The target is a BlaI/MecI/CopY family transcriptional regulator from the Bacteroidota/Chlorobiota group.

Target sequence: MELLTKREERIMDIFWAMKKGFVNDIIDQLPDPKPPYTTISSIVRILEEKGFVTHKAYGKIYEYTPAVSKLAYKKFALKSFITNYFDGSLENVVSFMVEEKELSEDELNDISKFIQDLKTRKK

Starting minibinder: SPITPEEARRIIDEGLANLGNPVLPLLAAAKAMNELKKQDSPEAKRLFKEVARAFAKSLKELIKQIFAQ

Predicted complex (target, then binder):
Amino acid sequence: MELLTKREERIMDIFWAMKKGFVNDIIDQLPDPKPPYTTISSIVRILEEKGFVTHKAYGKIYEYTPAVSKLAYKKFALKSFITNYFDGSLENVVSFMVEEKELSEDELNDISKFIQDLKTRKK
Amino acid sequence: SPITPEEARRIIDEGLANLGNPVLPLLAAAKAMNELKKQDSPEAKRLFKEVARAFAKSLKELIKQIFAQ
Repeated sequence: MELLTKREERIMDIFWAMKKGFVNDIIDQLPDPKPPYTTISSIVRILEEKGFVTHKAYGKIYEYTPAVSKLAYKKFALKSFITNYFDGSLENVVSFMVEEKELSEDELNDISKFIQDLKTRKK
Repeated sequence: SPITPEEARRIIDEGLANLGNPVLPLLAAAKAMNELKKQDSPEAKRLFKEVARAFAKSLKELIKQIFAQ
């Protein structure tokens, strides 16, 4: 799995909200002026190649469905940040956030649960 | 390439404006922090601290969204 670009994230947010749809359904949710169909269709094909969506064929047109949930993507992104910017150390993340005074007790408990999930997955 | 004060401000402002979609602002802030760490000057240390605060807020928001599901 890869981190989404800004355009890809915008399109995936629409797919995650709709649960499924055709490229025209995505275009309908975008602000005016609407991008050309071929521009959005090309990005959706890239998202499928990256494993973010799958399709069901209805003749010559495809209905797309997310293959990766929004929650799974956010967990992947958090893991990527811990790996790349905290040397894979969740303790470094916690220490950093405590120093910046951005942790509440509830948030500390949530981070502890996330740490537990990462430890069990490594085994 | 060096991070300028103007670029650091843009990263901070974009992060605070996009707390609902924190992944890309986090990436921008993390990259800026990594570059600023390489710049051994009082200004770079000050900018690092400012960007780090914005990064922490975005990271907190990402964690919150994961556990609110």

Every structure and binding effect described here is computed rather than measured.

## Trial 1: positions 56 and 66

Isoleucine in place of Ala56 and leucine in place of Ile66 produce much looser predicted binding than the template (the best design so far, here the starting binder). In the template, Ala56 sits against the target's Phe96, Glu100 and Glu102, and Ile66 against its Leu71, Lys74, Lys75 and Leu78. The variant has no reliable bound structure, so either helix 3 change could be responsible.

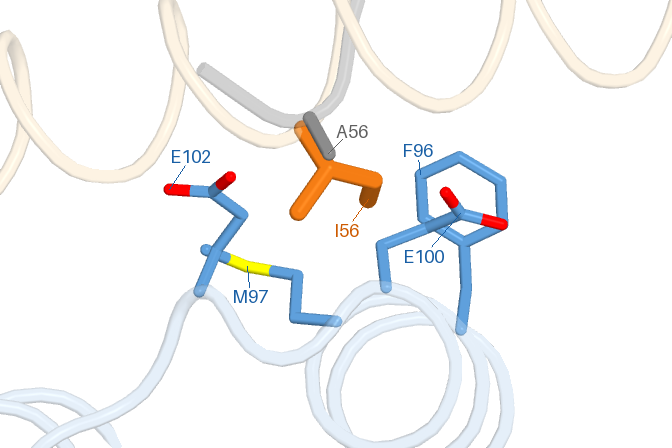
Isoleucine (orange) in place of Ala56 (gray), overlaid on the template's pose, with target Phe96, Met97, Glu100 and Glu102 (blue). Here and below, any dashes link polar atoms that lie close in one sampled model; the text counts only contacts that most of the models share.

## Trial 2: position 66

With only leucine in place of Ile66, predicted affinity drops sharply, and the binder again has no dependable placement. The two side chains are equally large and similarly hydrophobic but branch at different carbons, which suggests that the target surface between Leu71 and Leu78 is sensitive to shape.

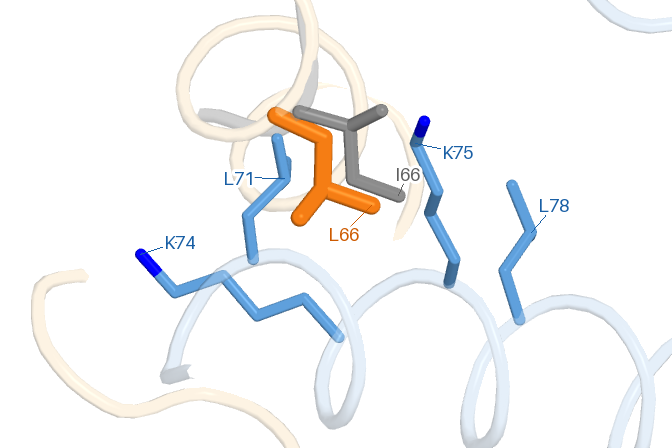
Leucine in place of Ile66, overlaid on the template's pose, with target Leu71, Lys74, Lys75 and Leu78.

## Trial 3: positions 52, 60 and 66

Relative to the template, valine in place of Ala52, tryptophan in place of Lys60 and methionine in place of Ile66 make a much poorer predicted binder. No convincing complex emerges. The template's Ala52 touches target Phe96, while Lys60 forms a salt bridge with target Glu107 and a hydrogen bond to the backbone of target Glu102. Tryptophan cannot supply that charge, though the other changes may hurt too.

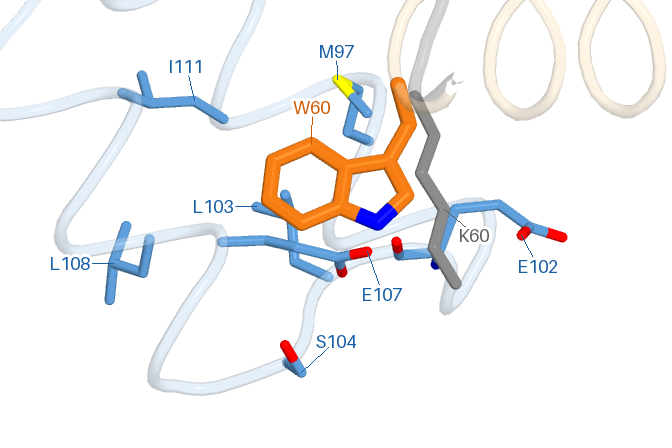
Tryptophan in place of Lys60, overlaid on the template's pose, near target Met97, Glu102 and Glu107.

## Trial 4: positions 24, 59 and 60

Arginine in place of Leu24, phenylalanine in place of Leu59 and histidine in place of Lys60 produce far looser modelled binding. Arg24, on helix 2, adds a hydrogen bond to the backbone of target Leu4. Position 59 leaves the target's Phe86 and Met97 for Leu78 and Ile82, and His60 still touches target Glu107 but loses lysine's salt bridge and hydrogen bond. Those losses plausibly outweigh the new contacts.

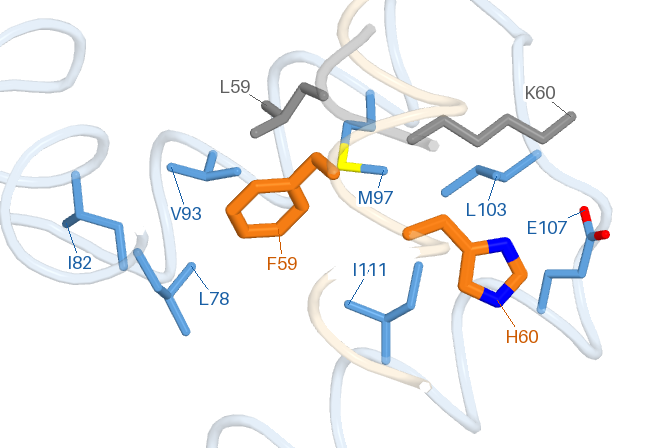
Histidine in place of Lys60 and phenylalanine in place of Leu59, near target Leu78, Ile82 and Glu107.

## Trial 5: positions 27 and 67

With valine in place of Leu27 and aspartate in place of Phe67, computed affinity falls steeply, leaving no trustworthy pose. Leu27 normally meets the target's Leu3 and Phe81, and Phe67 its Asp110 and Phe114. Valine has less reach than leucine, and aspartate would probably be repelled by target Asp110.

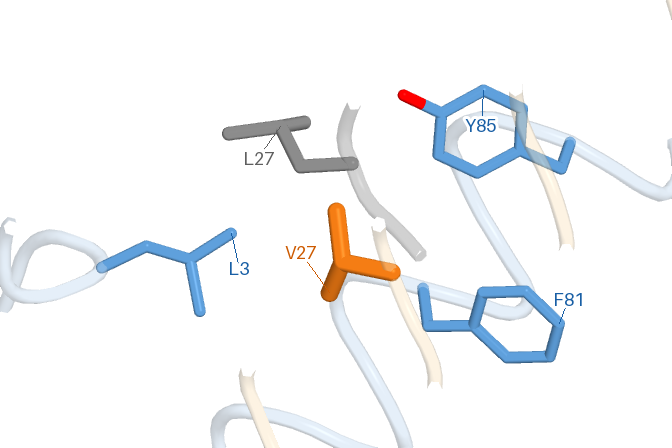
Valine in place of Leu27, with target Leu3, Phe81 and Tyr85.

## Trial 6: positions 59 and 62

Methionine in place of Leu59 and tyrosine in place of Leu62 are predicted to make a far poorer binder. In the template, these leucines cover a largely hydrophobic stretch including target Leu78, Phe81, Phe86 and Met97. Tyrosine may be too bulky here, but the variant's placement is too uncertain to tell.

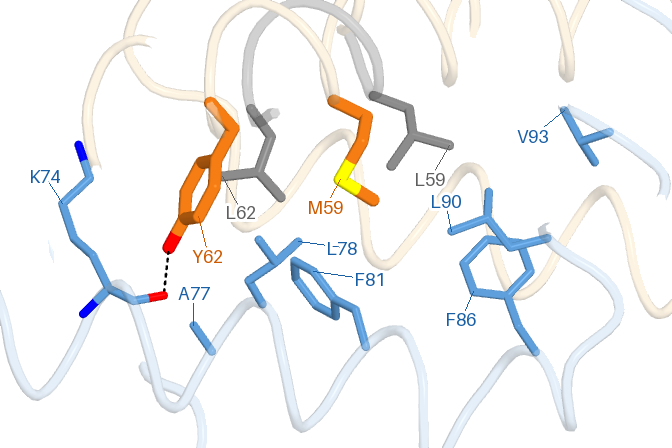
Tyrosine in place of Leu62 and methionine in place of Leu59, near target Leu78, Phe81 and Phe86.

## Trial 7: position 57

Asparagine in place of Lys57 produces looser predicted binding than the template. Lys57 lies against target Glu102, whereas Asn57 makes no lasting contact, and the binder's Ala56 loses Glu102 as well. A new hydrogen bond from binder Asn21 to target Glu9 does not compensate. A long, positive side chain seems to suit this acidic spot.

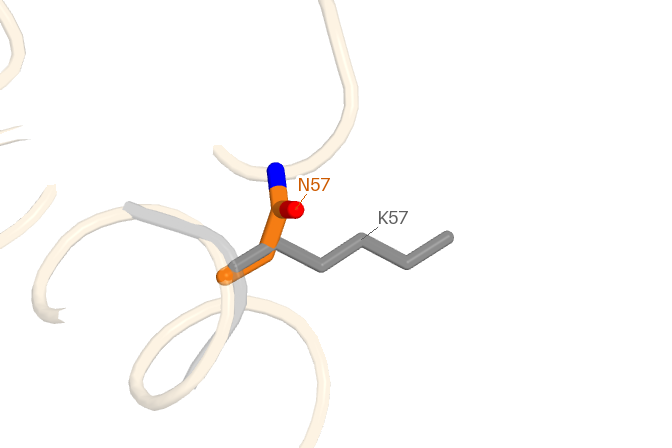
Asparagine in place of Lys57, with the template overlaid on the new pose and no target residue near enough to draw.

## Trial 8: positions 27, 60 and 62

With glutamine in place of Leu27, tyrosine in place of Lys60 and arginine in place of Leu62, expected affinity plunges. There is no credible complex to inspect. Both leucines touch target Phe81 in the template, so polar replacements probably fit badly, and tyrosine gives up the charge pairing with target Glu107.

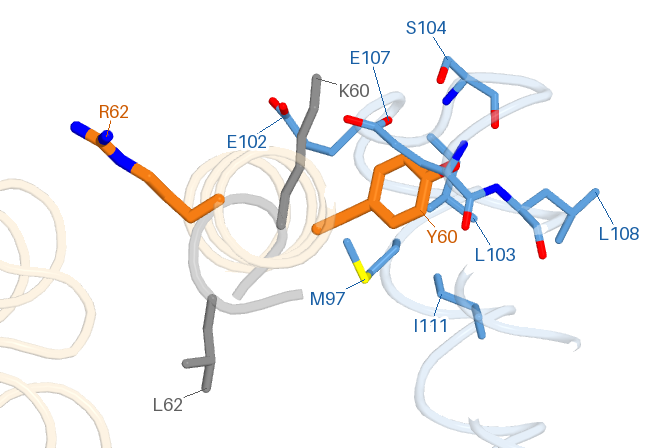
Tyrosine in place of Lys60 and arginine in place of Leu62, overlaid on the template's pose, with target Met97, Glu102 and Glu107.

## Trial 9: positions 23 and 53

Tyrosine in place of Val23 and histidine in place of Arg53 make a much poorer binder in the prediction. Val23 nestles against the target's Tyr73, Ala77 and Phe81, while Arg53 only grazes its Glu100. Crowding at position 23 is a reasonable guess, though no reliable structure supports it.

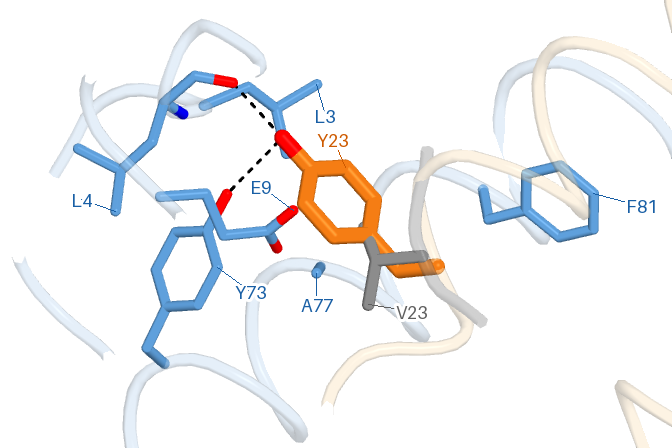
Tyrosine in place of Val23, near target Tyr73, Ala77 and Phe81.

## Trial 10: positions 24 and 26

Glycine in place of Leu24 and tyrosine in place of Leu26 produce much looser computed binding, with no well-defined pose. Glycine removes the side chain that rests on target Lys6 and Glu9 and may destabilize helix 2. Tyrosine may also not fit where Leu26 meets target Phe81.

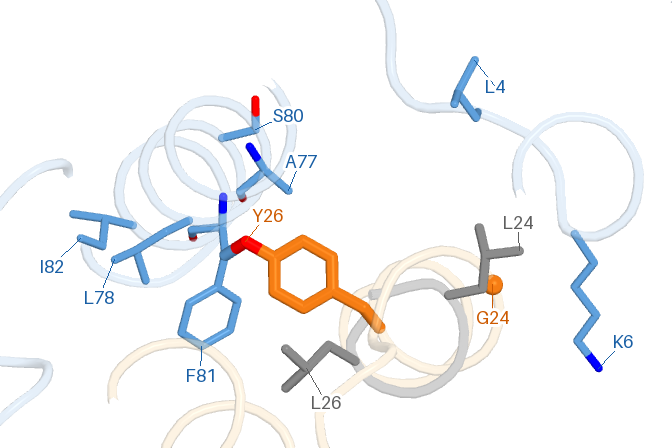
Glycine in place of Leu24 and tyrosine in place of Leu26, near target Lys6 and Phe81.

## Trial 11: positions 27, 33 and 53

With phenylalanine in place of Leu27, arginine in place of Met33 and lysine in place of Arg53, predicted affinity climbs. Phe27 keeps the target's Leu3 and Phe81 and adds its Ser80 and Tyr85. Arg33 retains target Phe96, Lys53 skims target Glu100 as arginine does, and binder Lys57 gains a salt bridge with target Glu102. Broader aromatic packing is a likely contributor, though it is not tested alone. All three changes enter the template.

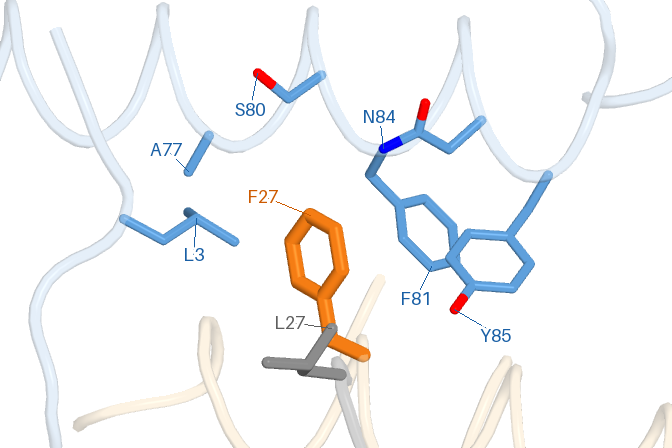
Phenylalanine in place of Leu27, near target Leu3, Ser80, Phe81 and Tyr85.

## Trial 12: positions 27 and 33

Relative to the new template, isoleucine in place of Phe27 and serine in place of Arg33 make a far poorer predicted binder. Ile27 holds only target Phe81, Ser33 no longer reaches target Phe96, and salt bridges to target Glu102 disappear. The smaller side chains apparently leave this aromatic surface poorly covered.

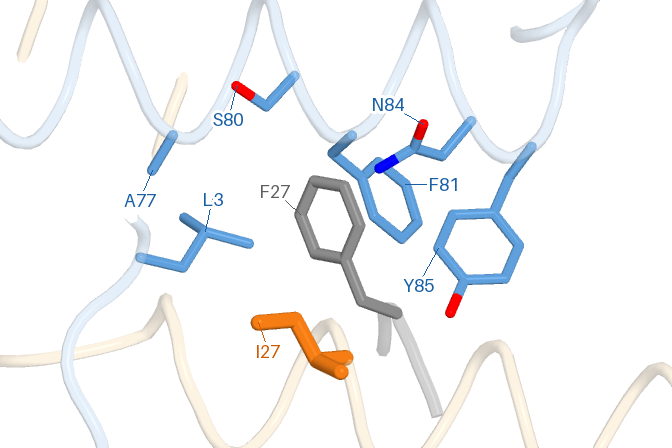
Isoleucine in place of Phe27, near target Leu3, Phe81 and Tyr85.

## Trial 13: positions 52 and 67

Serine in place of Ala52 and methionine in place of Phe67 produce tighter modelled binding. Ser52 has less contact than alanine with target Phe96 and Glu100, while Met67 keeps the target's Asp110 and Phe114 and adds its Ile111. Flexible methionine may settle in better than a rigid ring, but the two effects cannot be separated. Both changes are carried forward.

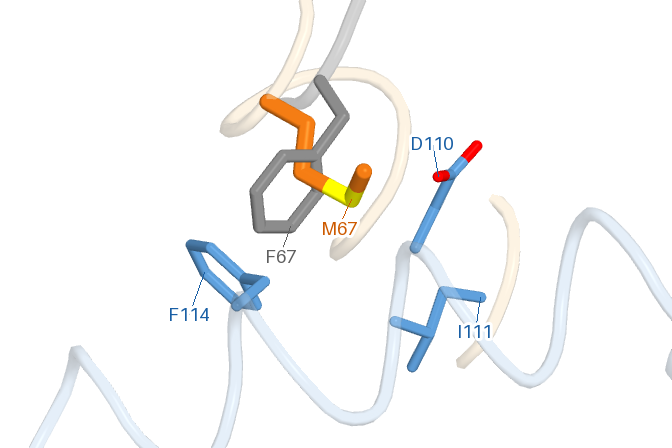
Methionine in place of Phe67, with target Asp110, Ile111 and Phe114.

## Trial 14: positions 27 and 53

With tyrosine in place of Phe27 and histidine in place of Lys53, predicted affinity is roughly preserved. Tyr27 keeps similar ring packing and hydrogen-bonds to target Ser80 and the backbone of target Ala77 and Phe81. His53 turns a glancing contact with target Glu102 into a hydrogen bond. These bonds may only repay the cost of shedding water, and the template stays as it is.

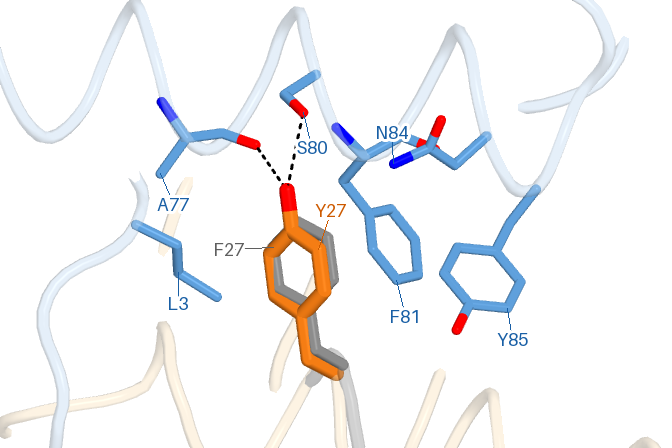
Tyrosine in place of Phe27, near target Ala77, Ser80, Phe81 and Tyr85.

## Trial 15: positions 24, 26 and 27

Methionine in place of Leu24, aspartate in place of Leu26 and valine in place of Phe27 are expected to make a much poorer binder. Position 24 moves from the target's Lys6 to its Glu9, Trp16 and Tyr73. Asp26 scarcely reaches target Phe81, and Val27 loses target Leu3 and Ser80. Helix 2 appears to shift as its hydrophobic face is pared back.

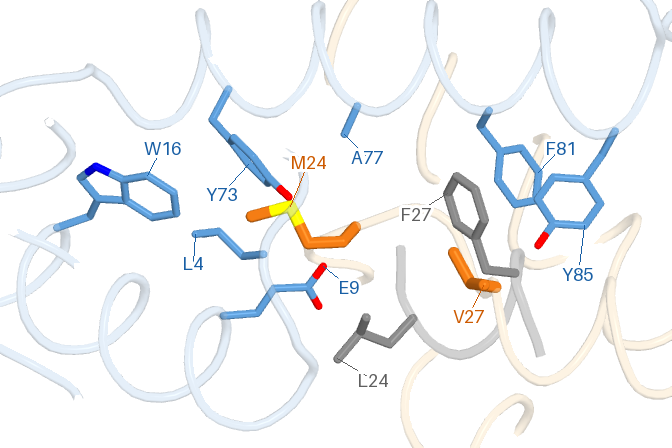
Valine in place of Phe27 and methionine in place of Leu24, near target Trp16, Tyr73, Phe81 and Tyr85.

## Trial 16: position 55

Methionine in place of Phe55 produces tighter predicted binding and joins the template. Either side chain touches the target's Phe81, Phe86 and Phe96, so those contacts do not explain the gain. The slimmer methionine may let its helix 3 neighbors adjust: Leu59 trades target Phe86 for Phe96, and Lys60 picks up target Met97.

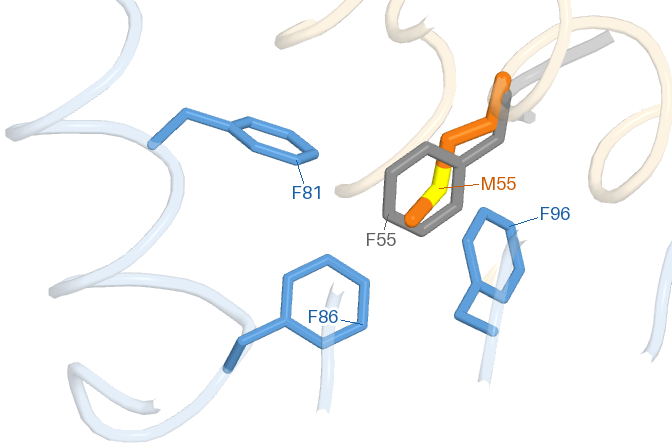
Methionine in place of Phe55, with target Phe81, Phe86 and Phe96.

## Trial 17: positions 30 and 51

With glycine in place of Ala30 and alanine in place of Val51, computed affinity holds about level. Gly30 gives up most of alanine's contact with target Phe81 and Tyr85, and position 51 has no steady target contact either way. Neither side chain seems critical, and neither change is kept.

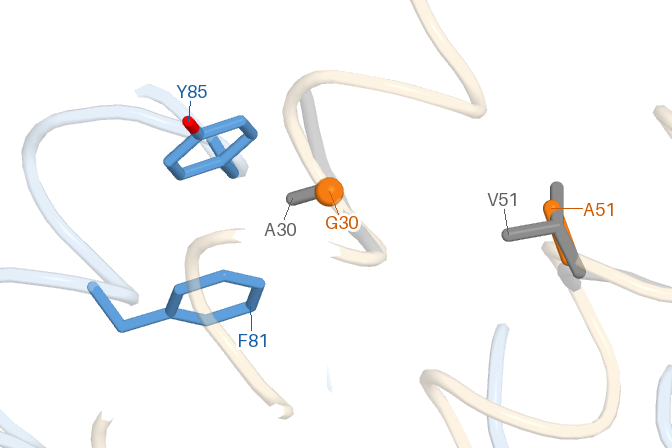
Glycine in place of Ala30 and alanine in place of Val51, with target Phe81 and Tyr85.

## What the predictions favor

The best design carries Phe27, Arg33, Ser52, Lys53, Met55 and Met67. It is predicted to bind far better than the start, with a confidently modelled interface.

Final sequence: SPITPEEARRIIDEGLANLGNPVLPLFAAAKARNELKKQDSPEAKRLFKEVSKAMAKSLKELIKQIMAQ

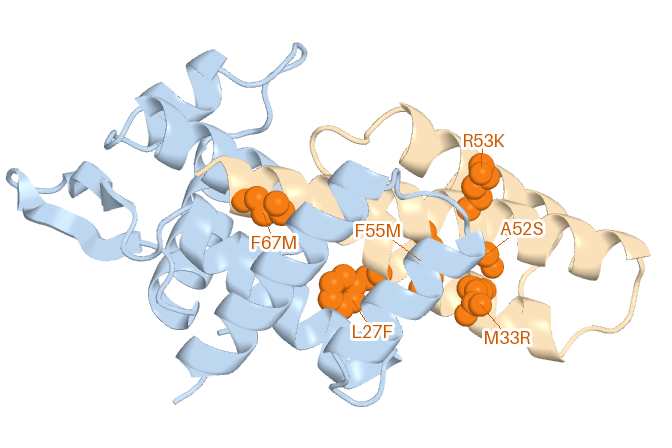
The final complex, with the target pale blue, the binder pale orange and side chains that differ from the start as orange spheres.

The predictions favor hydrophobic cover for the target's Phe81, Tyr85, Phe86 and Phe96. On binder helix 2, that means an aromatic ring at 27, supported by Val23, Leu24 and Leu26. On helix 3, methionine beats phenylalanine at 55, and Leu59, Leu62, Ile63, Ile66 and Met67 extend the packing toward target Leu78 and Phe114. Along the target's acidic edge, the favored design uses lysines, with 53 and 57 pairing with Glu102, and 60 and 64 with Glu107.

The clearest changes to avoid are leucine at binder position 66 and asparagine at 57, since each lowers predicted affinity alone. Combined changes also argue, less directly, against valine, isoleucine or glutamine at 27, tyrosine at 23, polar or charged groups at 26 and 62, aspartate at 67, and rings in place of Lys60.